Interviewer: The target is a TIGR01244 family phosphatase from Thiopseudomonas alkaliphila: MDIKKISDSFSVVAQLQASDLEAVKAAGFKTLINNRPDAEDEGQPLNDDIAKKAAELDLVFYYLPVISGQVTDEAAAEFEKILAKVEAPVLAFCRSGNRCLCLWSLVNASQNKKPFAELQATAQQAGFDLTNLQARIEQRAGHA

The starting nanobody, numbered sequentially along its chain: EVQLVESGGGLVQAGGSLRLSCVASGILVSKQVIAWYRQPPGNERDWVATIARLVIYYADSVKGRFTVSRDNAKNTLYLQMNSLEPEDTATYYCWDEDYDIWGQGTLVTVSS

Predicted structure:
Amino acid sequence: MDIKKISDSFSVVAQLQASDLEAVKAAGFKTLINNRPDAEDEGQPLNDDIAKKAAELDLVFYYLPVISGQVTDEAAAEFEKILAKVEAPVLAFCRSGNRCLCLWSLVNASQNKKPFAELQATAQQAGFDLTNLQARIEQRAGHA
Amino acid sequence: EVQLVESGGGLVQAGGSLRLSCVASGILVSKQVIAWYRQPPGNERDWVATIARLVIYYADSVKGRFTVSRDNAKNTLYLQMNSLEPEDTATYYCWDEDYDIWGQGTLVTVSS
């Protein structure tokens, strides 16, 4: 389990197993968000099994599935609503963490008016690349 | 080096069909999550479809008309486009999630 810190309040990680959630709780996370639709690959745990384990550990849990390649404005708006009402630190996961980071970046571009260069530097430090979102990020930050 | 190359675009009459190819090198299409996008002239790129290992998703605008498939022996992803409409005119791209790479695109023009 290789958790990638994005900010003091938000981290991303690749697909978790239900057994990983004990370590997630021990690391101090308060909220877990699953951005991966069920049934993408063999050996992928069901969302309901992860949700059940999260409930057993008193982790706040949200399921917001996002199709790879389709990080929509509607999904970003829903992600923003979740972030506004939950306790930090938040951990989000999908297949690799990429979808989670894209959602976070769109929210932060508009909400905090962060420029693309700042968000891209953060993403690259965590091993991701936001180049394909550049136009959308710039529009949201008011730099388009 | 990881590379995606689209081909198969061209001019087609409304109601016609085309099959696009996305040939991969440096990765195995059987193990990847790959998406098709299209960029209509003067517009932003639109998502068309995503193929993961166990599931395929389609945009509502193409559902029932477009089909994605793999040929693992040729390391190629296909987009079969049927019942084409002028609104389907665009440059079509494939995209690999893991490497975050795009092909060069292939132009489809649907005339009325």

Designer: Every structure and binding outcome here is computed, not measured.

Interviewer: The binder's Tyr57, in CDR2, rests against the target's Ile67. Would changing tyrosine 57 to isoleucine hurt binding?

Designer: No, it's predicted to have no real effect, and the starting design remains the baseline. Isoleucine keeps a hydrophobic contact with Ile67. In CDR3, the binder's Asp98 settles against the target's Arg95, while Glu97 loses its salt bridge to that arginine.

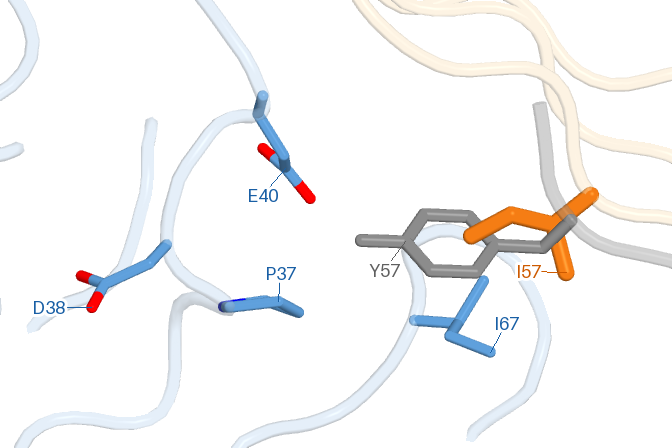
Tyrosine 57 to isoleucine near the target's Glu40 and Ile67, with the old side chain gray, the new one orange and target residues blue. Here and below, any dashes link polar atoms that lie close in one sampled model; some don't hold up in repeat predictions, and the text doesn't count them.

Interviewer: I only have budget for improvements. The binder's Asp98 forms a salt bridge with the target's Arg95. Does aspartate 98 to proline qualify?

Designer: It doesn't; predicted binding goes down, and there's no reliable model of the complex. Proline removes the negative charge and constrains the backbone, and either could matter.

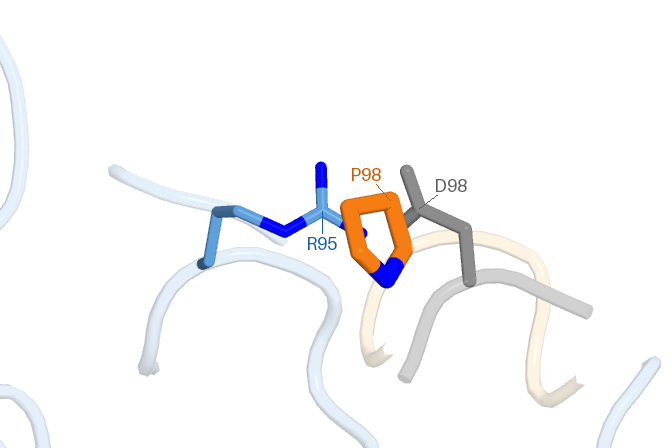
Aspartate 98 to proline, beside the target's Arg95.

Interviewer: Imagine that same salt-bridging residue changed another way, aspartate 98 to isoleucine. How would affinity compare?

Designer: Predicted affinity is far lower than the baseline's, again without a trustworthy structure. Isoleucine lacks proline's ring, so the shared problem is probably leaving Arg95 without this charged partner.

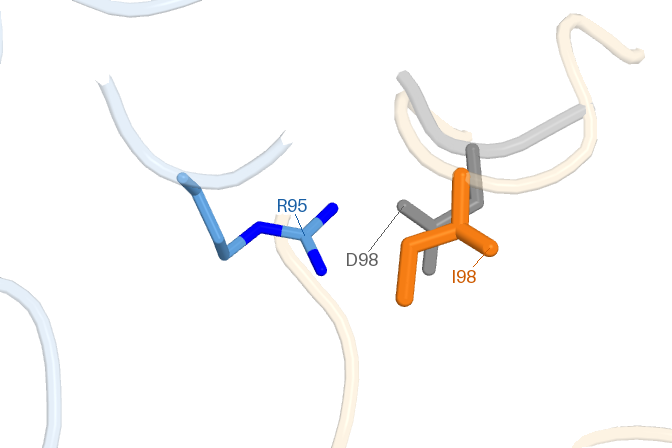
Aspartate 98 to isoleucine, beside the target's Arg95.

Interviewer: The binder's Trp95, in CDR3, only grazes the target's Ser68 and Gly69. Would tryptophan 95 to glutamine hurt?

Designer: Yes, it's predicted to hurt badly, and the binding arrangement becomes uncertain. Such light contacts don't explain that. The large ring may support the binder's own loop shape.

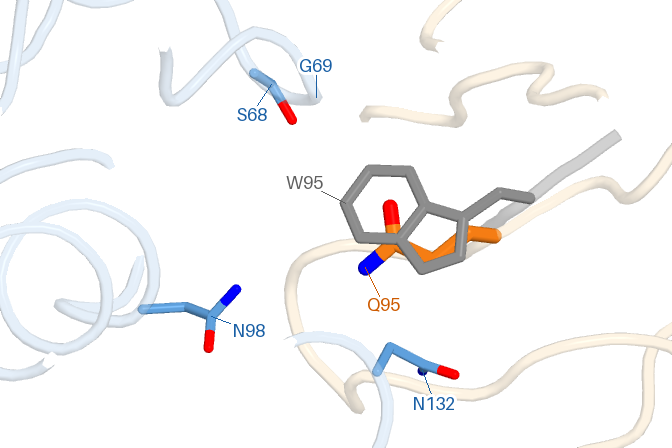
Tryptophan 95 to glutamine, near the target's Ser68 and Gly69.

Interviewer: The binder's Glu97 hydrogen-bonds to the target's Ser68 and forms salt bridges with Arg95 and Arg99. Does glutamate 97 to proline earn a place in my budget?

Designer: It doesn't; computed binding falls sharply, with no dependable placement on the target. Proline's side chain can make none of those three interactions, which likely accounts for much of the loss.

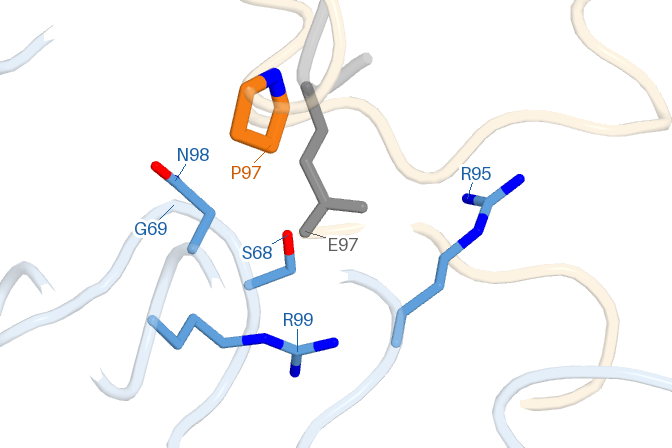
Glutamate 97 to proline, near the target's Ser68, Arg95 and Arg99.

Interviewer: In CDR2, the binder's Arg53 lies against the target's Asp41, forms a salt bridge with it, and shares a backbone hydrogen bond with Glu40. How would arginine 53 to lysine compare?

Designer: Predicted affinity is higher, so this candidate becomes the baseline. Lysine keeps all those contacts, and its positive charge suits the acidic loop. The contacts don't reveal why it does better than arginine.

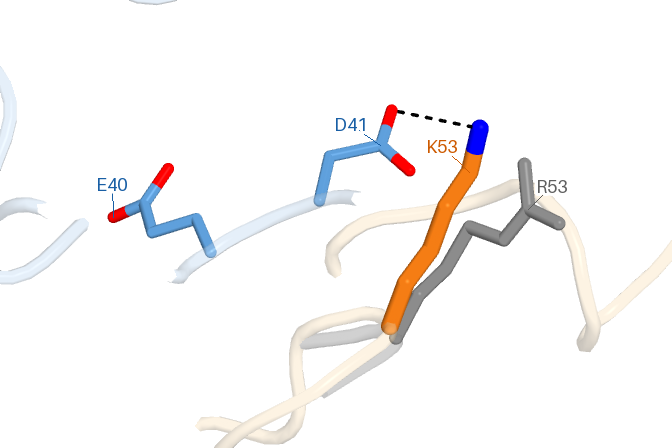
Arginine 53 to lysine, beside the target's Glu40 and Asp41.

Interviewer: The binder's Val33, in CDR1, touches the target's Arg95. Would valine 33 to tyrosine hurt?

Designer: No, it should help, according to the prediction, and it joins Lys53 in the baseline. Tyrosine still touches Arg95, but also lies against Glu40 and hydrogen-bonds to both Arg36 and Glu40. A long aromatic side chain with a hydroxyl tip seems to reach polar partners that valine cannot.

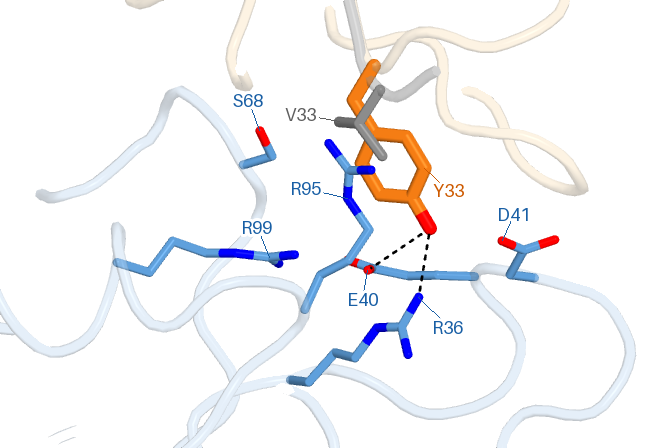
Valine 33 to tyrosine, among the target's Arg36, Glu40 and Arg95.

Interviewer: Back to the binder's Asp98 and its salt bridge with the target's Arg95. Is aspartate 98 to glutamine worth paying for?

Designer: It isn't; predicted binding goes down. Glutamine hardly reaches Arg95, although the binder's Tyr33 gains contact and a hydrogen bond with the target's Asp41. With proline and isoleucine also faring worse, polarity alone seems a poor substitute for negative charge.

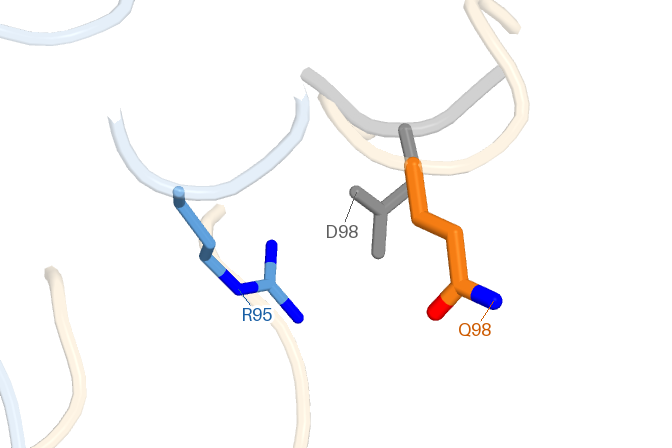
Aspartate 98 to glutamine, beside the target's Arg95.

Interviewer: The binder's Tyr33 now engages the target's Arg36, Glu40 and Arg95. Imagine changing only tyrosine 33 to lysine. Where would affinity land?

Designer: Far below the baseline in the prediction, with no credible bound structure. Lysine might pair with Glu40, but it gives up the ring and brings positive charge near two arginines. That repulsion could explain why uncharged valine is tolerated here.

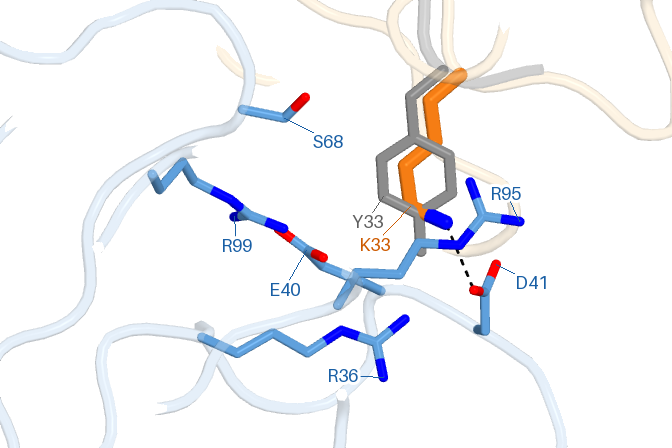
Tyrosine 33 to lysine, among the target's Arg36, Glu40 and Arg95.

Interviewer: The binder's Glu97 links the target's Ser68, Arg95 and Arg99. Would shortening it, glutamate 97 to aspartate, hurt?

Designer: No, the prediction shows no real effect, so the baseline keeps glutamate. Aspartate retains the Ser68 hydrogen bond and the Arg95 salt bridge but loses the one to Arg99. An acid pairing with one of these arginines appears sufficient.

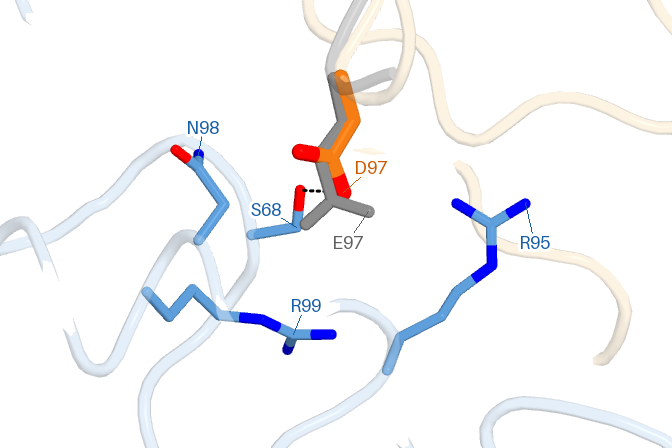
Glutamate 97 to aspartate, near the target's Ser68, Arg95 and Arg99.

Interviewer: The binder's Leu54, in CDR2, lies along the target's Glu40, Asp41 and Glu42, with a backbone hydrogen bond to Glu40. Does leucine 54 to isoleucine qualify as an improvement?

Designer: It doesn't; modelled binding drops. Isoleucine keeps those contacts and adds Ala39. Elsewhere, the binder's Tyr33 gains a hydrogen bond to Asp41, while its Thr50 loses touch with the target's Ile67. The contacts give no clear explanation, though branching nearer the backbone may shift CDR2.

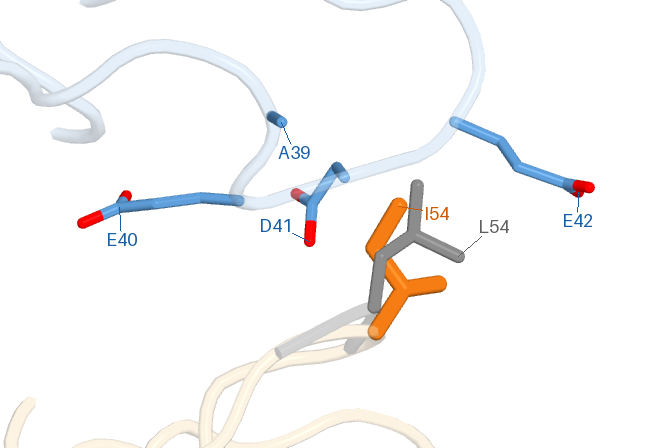
Leucine 54 to isoleucine, along the target's Ala39, Glu40, Asp41 and Glu42.

Interviewer: Take the binder's Glu97 again, bonded to the target's Ser68 and both arginines. How would glutamate 97 to glutamine compare?

Designer: Its predicted affinity is much lower. The Ser68 hydrogen bond survives, but both salt bridges disappear, and a new bond from the binder's Tyr33 to Asp41 doesn't compensate. Glutamine has nearly glutamate's shape, while the tolerated aspartate has its charge, so charge looks decisive.

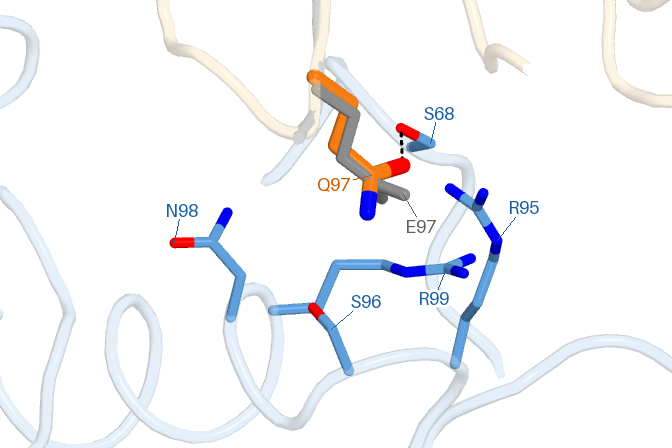
Glutamate 97 to glutamine, near the target's Ser68, Arg95 and Arg99.

Interviewer: At that same position, with its hydrogen bond and two salt bridges, would glutamate 97 to tryptophan hurt?

Designer: Yes, the predicted loss is large, and the complex can't be modelled with confidence. Like proline and glutamine, tryptophan offers the arginines no negative charge, and its bulk may also crowd the site.

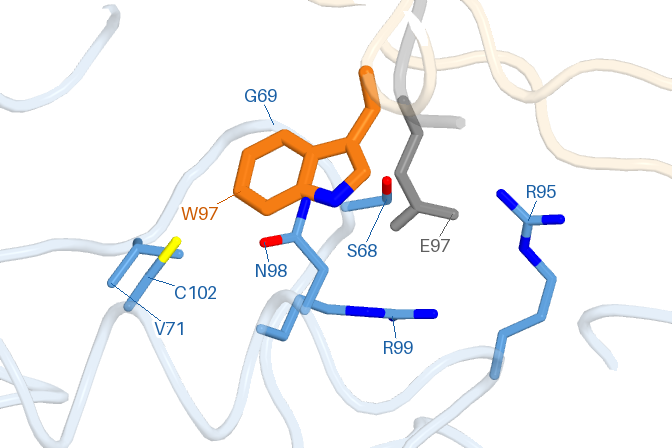
Glutamate 97 to tryptophan, near the target's Ser68, Gly69, Arg95 and Arg99.

Interviewer: The binder's Ala52, in CDR2, sits against the target's Glu40. Does alanine 52 to glutamate make my budget?

Designer: It doesn't; computed binding drops steeply, and no convincing complex emerges. A larger, negative side chain beside Glu40 probably brings both crowding and repulsion.

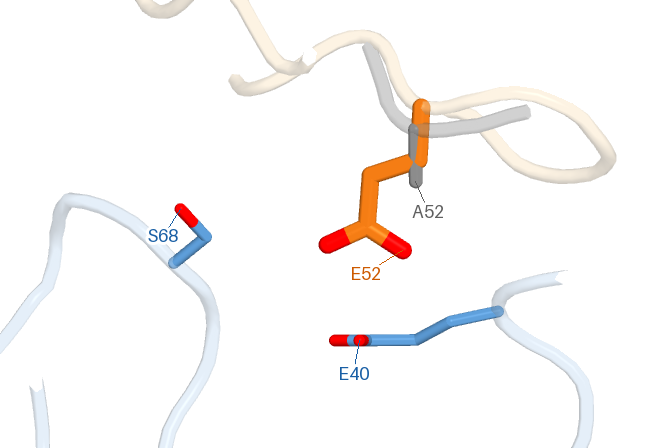
Alanine 52 to glutamate, near the target's Glu40 and Ser68.

Interviewer: The binder's Leu54 covers the target's Glu40 through Glu42 and makes that backbone hydrogen bond. Imagine leucine 54 to histidine. What happens to affinity?

Designer: It's predicted to be lower. Histidine touches only Glu42, and the backbone bond to Glu40 is gone. Since isoleucine also falls short, leucine's particular shape seems to matter, beyond simply being hydrophobic.

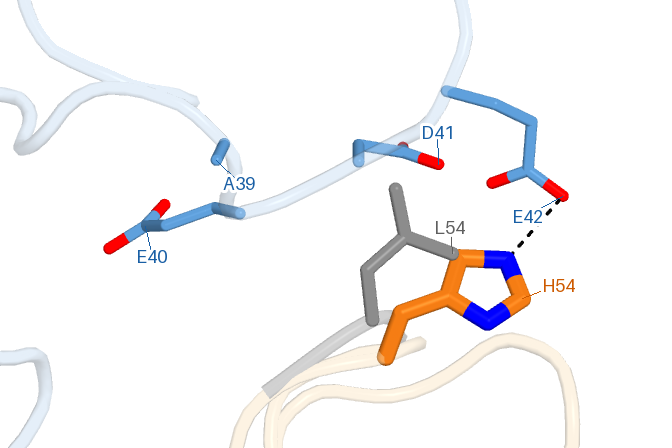
Leucine 54 to histidine, along the target's Glu40, Asp41 and Glu42.

Interviewer: The binder's Tyr57 still rests on the target's Ile67. Would tyrosine 57 to lysine hurt?

Designer: Yes, it's predicted to hurt a great deal. Lysine still touches Ile67, so lost contact isn't the explanation. A flexible, charged side chain may be a poor cover for a hydrophobic residue that tyrosine or isoleucine can shield.

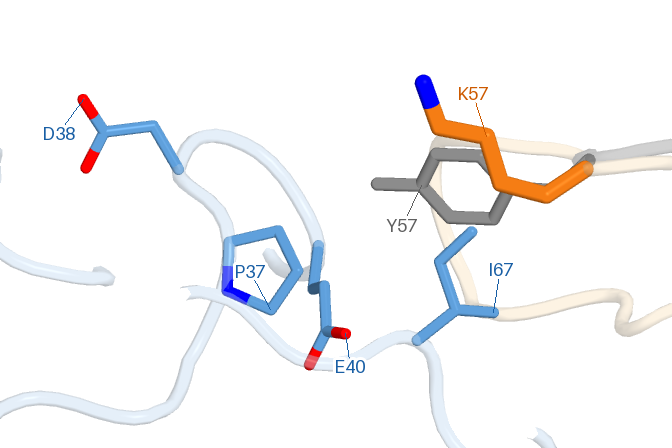
Tyrosine 57 to lysine, near the target's Asp38, Glu40 and Ile67.

Interviewer: The binder's Asp100, in CDR3, hydrogen-bonds to the target's Asn132 and sits near the likewise negative Asp129. Does aspartate 100 to tyrosine qualify?

Designer: It qualifies; predicted binding rises greatly, and this becomes the baseline. Tyrosine hydrogen-bonds to the target's Asn98 and lies against Asn98, Phe128 and Asp129. Relieving repulsion and adding aromatic contact probably both contribute, outweighing the lost Asn132 bond and the loss of the binder's Thr50 contact with Ile67.

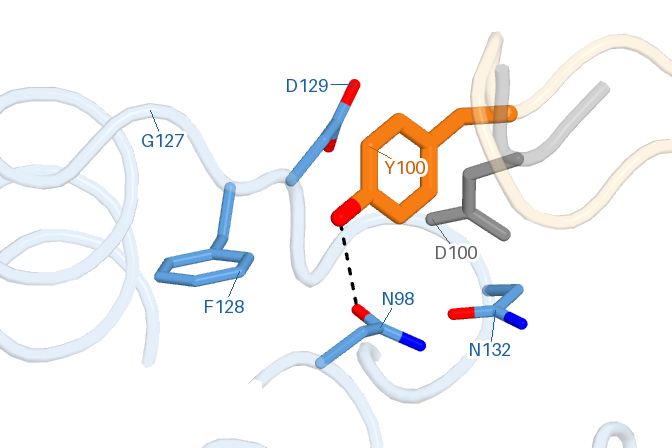
Aspartate 100 to tyrosine, among the target's Asn98, Phe128, Asp129 and Asn132.

Interviewer: On this baseline, imagine tyrosine 57 to isoleucine again, at the contact with the target's Ile67. How would affinity compare?

Designer: This time predicted affinity is lower. Isoleucine still touches Ile67, but the binder's Ala52 and Val55 both lose contact with the target's Glu40. Tyrosine may help position CDR2 in this version, so a change that is neutral in one design needn't be neutral in another.

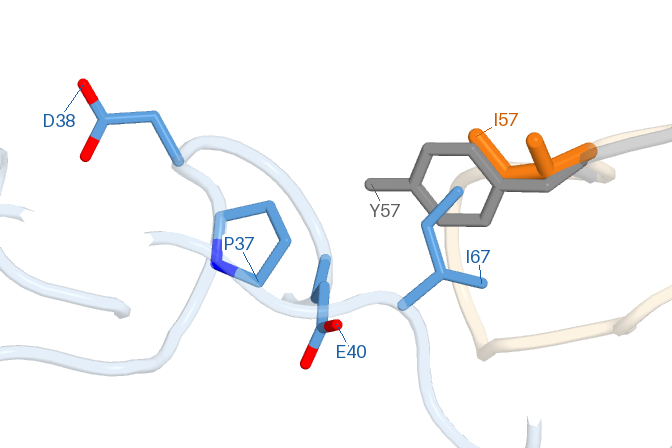
Tyrosine 57 to isoleucine on the updated baseline, near the target's Glu40 and Ile67.

Interviewer: Which design comes out best overall?

Designer: The one combining arginine 53 to lysine, valine 33 to tyrosine and aspartate 100 to tyrosine. Its interface is modelled with confidence, and it's predicted to bind far better than the start.

Its sequence is: EVQLVESGGGLVQAGGSLRLSCVASGILVSKQYIAWYRQPPGNERDWVATIAKLVIYYADSVKGRFTVSRDNAKNTLYLQMNSLEPEDTATYYCWDEDYYIWGQGTLVTVSS

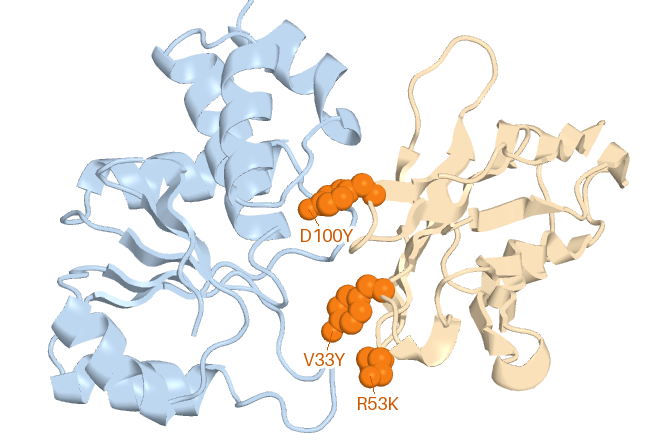
The whole final complex, with the target pale blue, the binder pale orange and the changed side chains as orange spheres.

Interviewer: What does this target want from a binder?

Designer: The predictions favor charge matched to each patch. Binder positions 97 and 98 want acids, with 97 facing the target's Arg95 and Arg99, and 98 facing Arg95. Position 100, beside the target's Asp129 and Phe128, does much better with tyrosine than with an acid. Tyrosine also suits position 33, where it spans the target's Arg36, Glu40, Asp41 and Arg95.

Along the target's acidic loop from Glu40 to Glu42, they favor a small alanine at binder position 52, lysine at 53 and leucine at 54, with the backbones of the last two hydrogen-bonded to Glu40. Around the target's Ile67 to Gly69, they favor keeping the binder's Tyr57 and Trp95. Its Tyr37, Trp47 and Thr50 also contact that stretch, and Trp102 touches the target's Asn132, but those four are untested.

The predictions argue against removing the negative charge at binder positions 97 or 98, putting lysine at 33 or 57, placing glutamate at 52, or assuming that a residue with few contacts, like the binder's Trp95, is dispensable.